# Shaping a nanobody against serine O-acetyltransferase

Target, serine O-acetyltransferase from Bacillota (possibly one domain of it): MSIFKELLYWKNNSPSKSYLGVLINPNYHSLIVFRFANFLYRHKVLFLPKILWYINRIIFSIDIDYRASIGKNFMIIHGIGIVIGKNVVIGKNCKVYQNCTLGGNGKSKKIDNVKVTMPIIGNNTAIYSNSTIIGPVLIGNNVIIGAATTIVKDIPDNVIVYEKKNIHKVNIHK

Starting nanobody: QVQLVESGGGLVQAGGSLRLSCAASGSTDIDFFIGWYRQAPGKQRELVAAIANDGYTLYADSVKGRFTLSRDNAKNTVYLQMNSLKPEDTAVYYCNVFSRSGYWGQGTQVTVSS

Predicted complex (target, then binder):
Amino acid sequence: MSIFKELLYWKNNSPSKSYLGVLINPNYHSLIVFRFANFLYRHKVLFLPKILWYINRIIFSIDIDYRASIGKNFMIIHGIGIVIGKNVVIGKNCKVYQNCTLGGNGKSKKIDNVKVTMPIIGNNTAIYSNSTIIGPVLIGNNVIIGAATTIVKDIPDNVIVYEKKNIHKVNIHK
Amino acid sequence: QVQLVESGGGLVQAGGSLRLSCAASGSTDIDFFIGWYRQAPGKQRELVAAIANDGYTLYADSVKGRFTLSRDNAKNTVYLQMNSLKPEDTAVYYCNVFSRSGYWGQGTQVTVSS
């Protein structure tokens, strides 16, 4: 995978539209740390991937397990408090906002005859802030998961998932 | 659009081995979660194994320990090594993007004689 292509993708999809803006962006730094840790892990390097994962948590408050499988052109936006667990699968061109959790719930299920324990997320999917995707769920391509949404079921391609509107009431105590 | 071409099937005796290949046409990297599926006569197509672009793999229980997925990024190809083949492994084998319905290739026939 070309690191230059991912940098270009970040430039074109960030507010600054500049390479310098991306290169000084801590969210981009955290992604690069993950990419290096994952590469070392997949090439059977011991210890160092765990150290890099620990550094990510300390410096950026981003907890992306080095054993997660994350496709090309992944974007992290306001990345504080992101948790992405071991063996979570994320497709290409995805983005994740702050305080999102992608992880297991201690259960498994069969998807197409294969045991799955963690979320599997398709391509071109955006996960907006404070959303939780928990358990062995399949999330399709071109999905938008709106802010503060909890996902515990499979989601088909090409949908927007969101929570109910707030209920409001006139305050008459004065 | 990514087009995936299966090859490597054939006739083999029980206990034998075959290696299937799944290659993308053109210069596009395989950067999808790729599944190997099989369909025996009169049965539904079933997933056998899947591999992510970083090498993470999932296997059906019926093939764990006997089948091994790998990928060669330089050749833009995914391999399914099938060992200790049984007659019940007889099927047409397909590769496709994991969980994608729709287009399927011709597949490659694997026949295991007793």

The site combines charged and nonpolar patches. The binder's CDR1 meets target K72, K92, V89 and I120, its CDR2 reaches the helix carrying target N38 and R42, and its CDR3 rests on target I120. The binder's framework lies along target K110 to V114. Residues are numbered sequentially along each chain, without an antibody numbering scheme.

All structures and changes in binding here are computed, not measured. Each design mutates the incumbent, the best binder so far, and is compared with it.

## Aromatic side chains across the CDRs

Binder Y56, in CDR2, lies against target R42, N87 and V89. What does the larger ring of Y56W do?

Result: Predicted binding is greatly reduced, and the model finds no reliable placement for the binder. The indole may be too bulky for this space, or the tyrosine hydroxyl may matter.

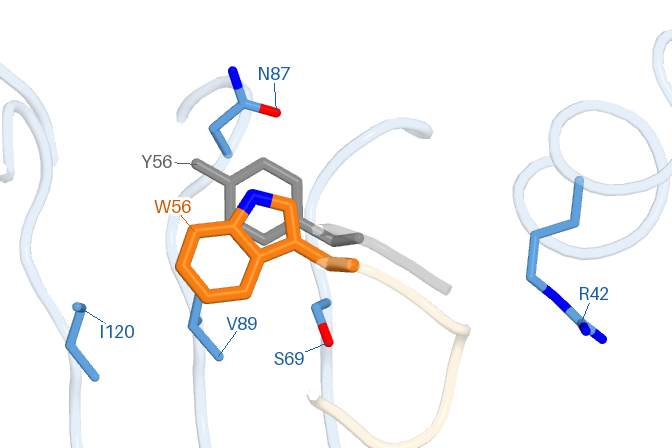
Y56W beside target R42, N87 and V89, with the old side chain gray, the new one orange and target residues blue. Each close-up shows one of several predicted models, with close polar atoms joined by dashes; only those that persist from model to model count as bonds in the text.

In CDR1, binder F32 touches target K92 and N123. How does F32W compare?

Result: Predicted binding is essentially unchanged, so the incumbent stays. The tryptophan contacts target I70 and G71 instead. Binder R100 gains contact with target L138, while binder D54 loses its hydrogen bond to target N38. These exchanges may roughly cancel.

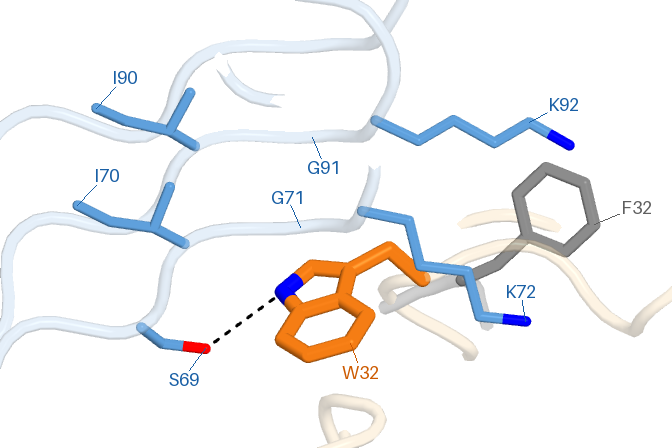
F32W with target I70, G71, K72 and K92.

Binder F33 covers target V89 and I120. What happens with the small, charged side chain of F33D?

Result: The design is far less likely to bind, by the model, and has no dependable pose. A carboxylate against two hydrocarbon side chains would probably give up water without gaining a partner.

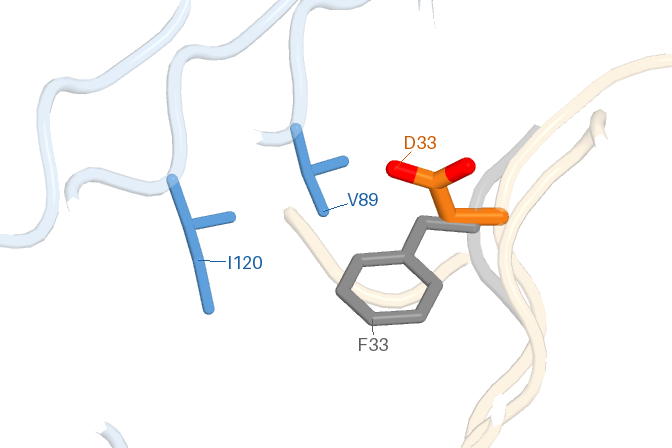
F33D, overlaid on the incumbent's pose, with target V89 and I120.

From CDR3, binder F98 also leans on target I120. How does F98S fare?

Result: It comes out far behind in the prediction, with the binder's position uncertain. Serine likely offers too little nonpolar surface to cover the isoleucine.

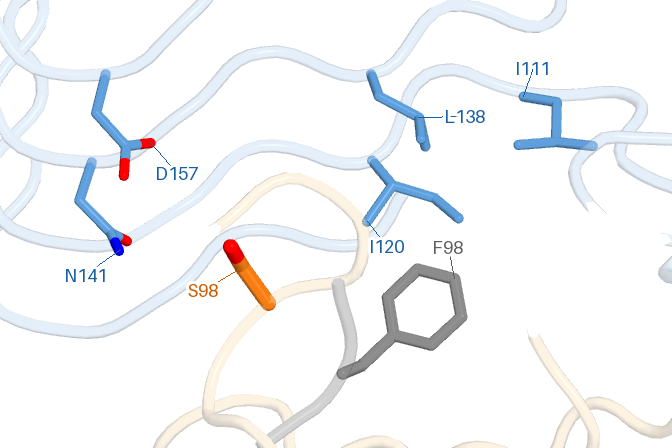
F98S near target I111, I120 and L138.

F33L replaces the binder's ring over target V89 and I120 with a branched aliphatic chain. What follows?

Result: Predicted binding is improved, and this design becomes the incumbent. Leucine keeps both contacts, and neighboring binder F32 now reaches target I120 and G122. The salt bridge to target K92 passes from binder D31 to D29. Unlike aspartate, leucine keeps the patch nonpolar, and its smaller size may let CDR1 settle more closely.

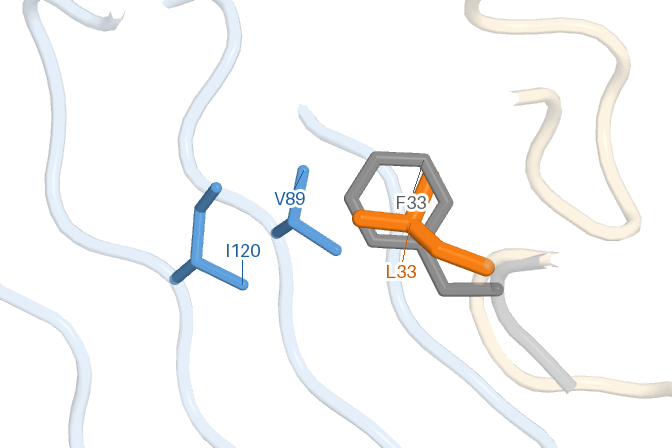
F33L against target V89 and I120.

## The CDR1 and CDR3 flanks

Binder D31 now rests against target K72 and K92. What is the effect of trading its charge for a large ring in D31W?

Result: The design is less likely to bind, by the model, and is set aside. Tryptophan contacts target G122 and N141 instead, and binder D54 loses its hydrogen bond to target N38, despite new framework contacts with target D112. An acid probably suits the two lysines better.

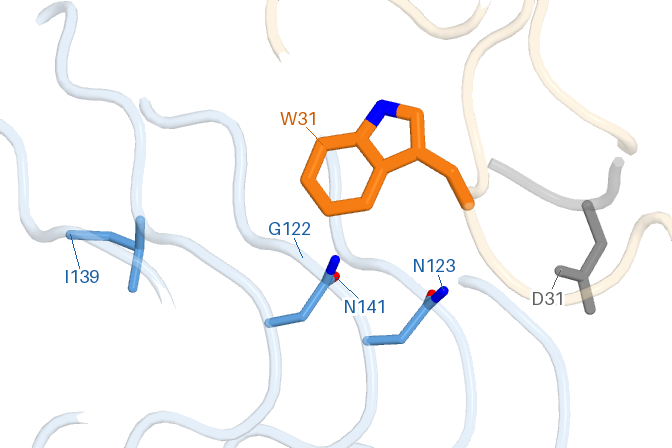
D31W near target G122 and N141, with the old binder overlaid on the new pose.

Binder Y59 only grazes target V114, while F98 now sits against target I111 and I120. How does Y59A/F98P perform?

Result: Predicted binding falls sharply. Alanine still grazes target V114, but proline makes no lasting contact. Binder F32 loses target I120, and the salt bridge from binder D29 to target K92 disappears. Losing the F98 ring is a plausible cause, given F98S, although Y59A may contribute.

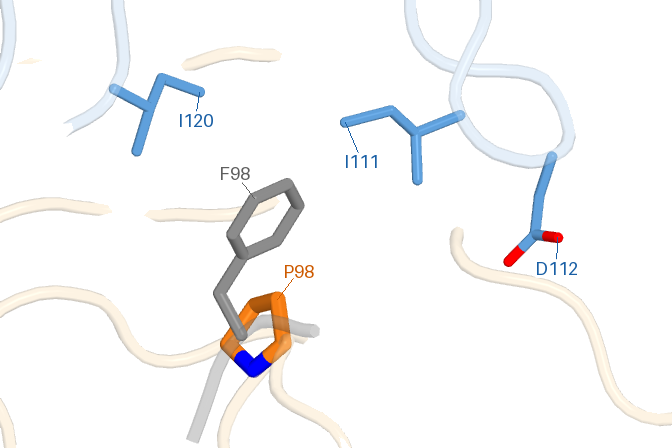
F98P with target I111, D112 and I120.

## CDR2 and the target helix

Binder N53 has no persistent contact with the target. What does the nonpolar N53I bring?

Result: It comes out ahead in the prediction and, with L33 retained, is the new incumbent. Isoleucine brushes the target stretch from S69 to K72. Binder D54 now lies against target N38, and D31 takes back the salt bridge to target K92 from D29. The new contacts are light, so the benefit may partly reflect how CDR2 sits.

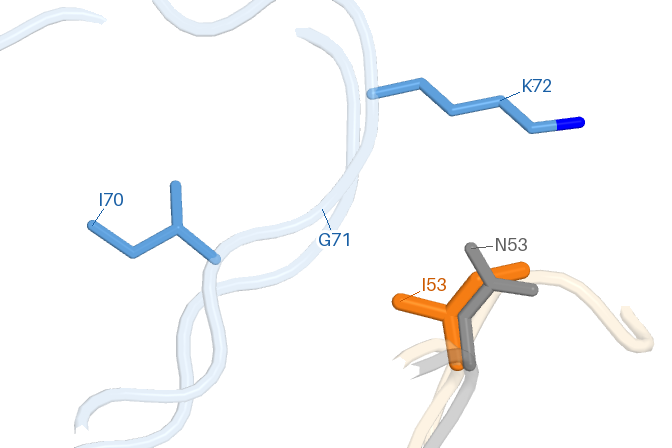
N53I beside target I70, G71 and K72.

Next to that lightly touching I53, binder D54 hydrogen-bonds to target N38 and S69 and forms a salt bridge with target R42. What does I53R/D54Q do?

Result: The pair is much less likely to bind, by the model. Glutamine keeps the hydrogen bond to target N38, but the salt bridge and the bond to target S69 are gone. The new arginine sits near the like charge of target R42. Lost attraction and added repulsion could both contribute, and this design cannot separate them.

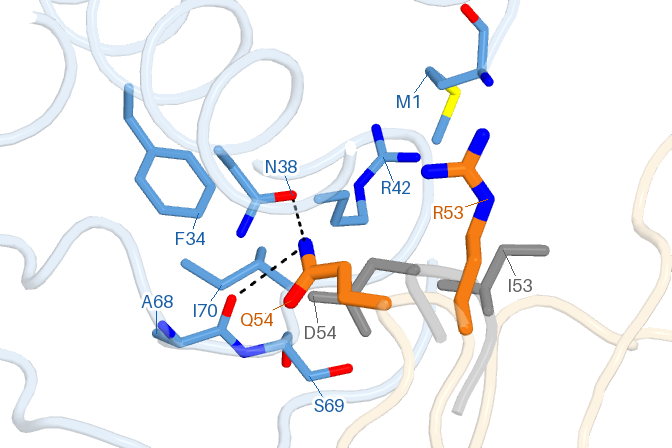
I53R/D54Q with target N38, R42 and S69.

## The edge of the site

Binder T28 makes no stable target contact, and S99, in CDR3, just skims target L138. How does T28S/S99R compare?

Result: Predicted binding is improved, and both mutations join the incumbent. S28 remains out of contact, while R99 lies against target L138, perhaps using the hydrocarbon part of its long side chain. That makes S99R the likelier contributor, but neither mutation is tested alone.

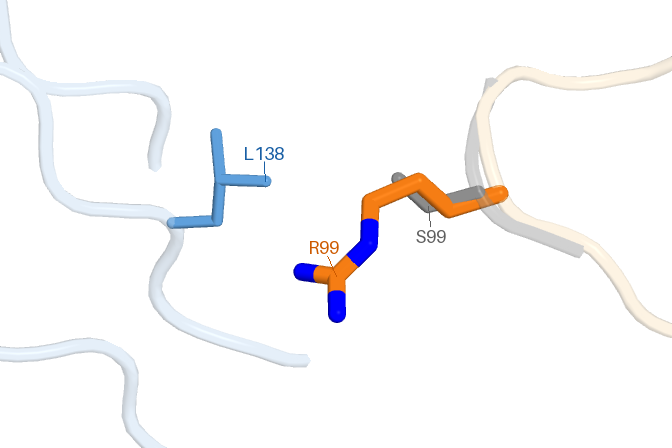
S99R beside target L138.

## CDR2 and its neighbors

Binder D54 still holds target N38, S69 and R42 through polar interactions. What happens with the nonpolar D54I?

Result: The design lands far behind in the prediction. Isoleucine contacts target Y41, R42 and R67, but its side chain can form neither hydrogen bonds nor a salt bridge. Binder D31 also loses its salt bridge to target K92. Together with the glutamine variant, this suggests that position 54 needs its negative charge.

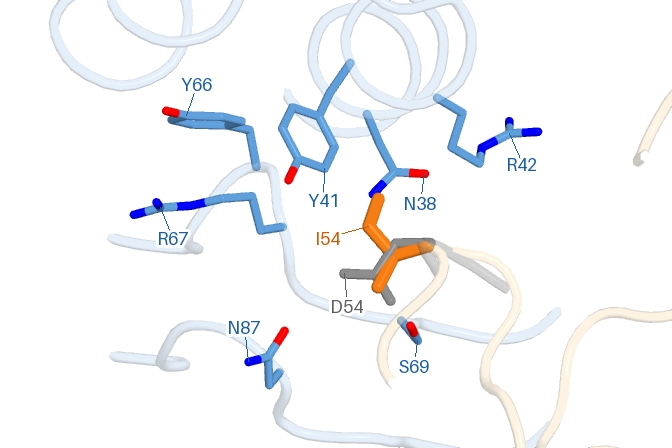
D54I near target N38, Y41, R42 and R67, with the old binder overlaid on the new pose.

Binder L58 rests on target V114, in a strand. How does the similarly shaped but charged L58D fare?

Result: Predicted binding is greatly reduced, and no trustworthy pose emerges. Aspartate probably removes a hydrophobic contact and brings an unpaired charge to the valine.

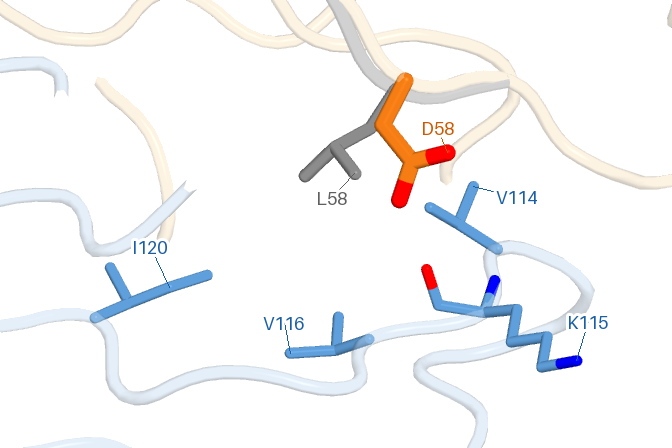
L58D, overlaid on the incumbent's pose, near target V114 and K115.

Binder Y56 now contacts target N87 and V89, with target R42 nearby. What does an acid do here, in Y56D?

Result: The model rates it far less likely to bind and cannot place it with confidence. Any attraction to the arginine apparently fails to replace the ring's packing.

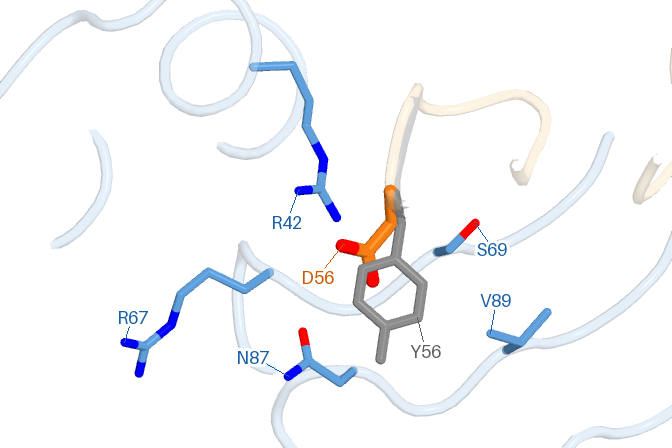
Y56D, overlaid on the incumbent's pose, with target R42, N87 and V89.

Y56E replaces the same ring over target N87 and V89 with an acid one carbon longer. Does the extra reach matter?

Result: This design also comes out far behind in the prediction, with no settled pose. Since tryptophan and both acids fare poorly, the position seems to need something close to tyrosine's size and shape.

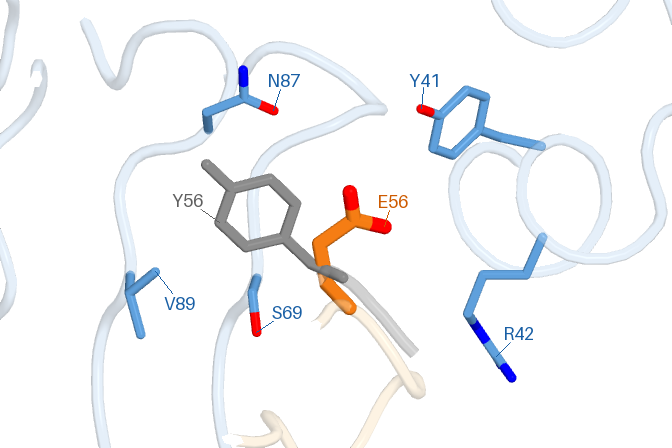
Y56E with target R42, N87 and V89.

Binder L33 covers target V89 and I120, and A52 sits at the fringe of target S69. What does L33F/A52S do, restoring the ring and adding a hydroxyl?

Result: Predicted binding drops steeply. Phenylalanine keeps both contacts and serine hydrogen-bonds to target S69, but salt bridges from binder D29 to target K72 and from binder D31 to target K92 are lost. The earlier comparison favors leucine at 33, yet the drop cannot be assigned to either mutation alone.

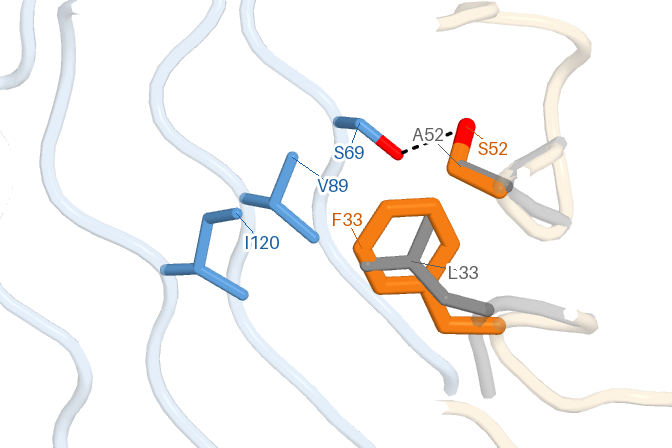
L33F/A52S with target S69, V89 and I120.

## The resulting complex

The best design carries T28S/F33L/N53I/S99R. It is far more likely to bind than the starting nanobody, by the model, and its interface is predicted with confidence.

Its sequence: QVQLVESGGGLVQAGGSLRLSCAASGSSDIDFLIGWYRQAPGKQRELVAAIAIDGYTLYADSVKGRFTLSRDNAKNTVYLQMNSLKPEDTAVYYCNVFRRSGYWGQGTQVTVSS

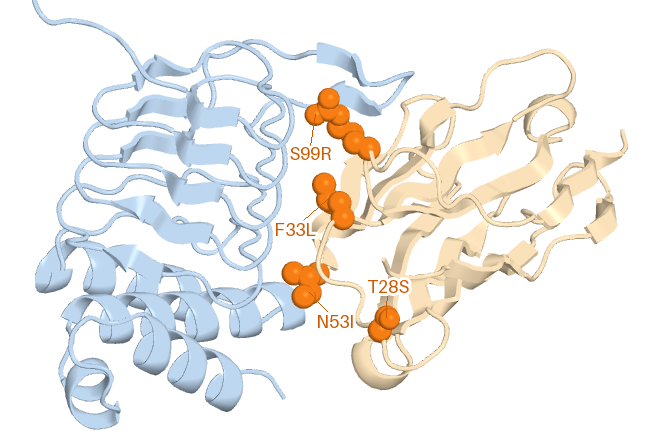
The whole final complex, with the target pale blue, the binder pale orange and side chains that differ from the start as orange spheres.

## What this target wants

The predictions favor a nonpolar center: binder L33 on target V89 and I120, F98 on target I111 and I120, L58 on target V114, and Y56 on target N87 and V89. Leucine does better than phenylalanine at 33, and tyrosine better than tryptophan at 56.

Around that center, they favor acids facing the target's positive charges. Binder D54 pairs with target R42 and hydrogen-bonds to target N38 and S69, while binder D29 and D31 meet target K72 and K92. At the rim, isoleucine at 53 helps, and arginine at 99 probably does. The framework's contacts with target K110 to V114 are modelled but not tested by mutation.

The predictions argue against acids at 33, 56 or 58, small residues at 98, and removing the charge at 31 or 54. A positive charge near target R42 is also suspect, though it is tried only alongside another mutation.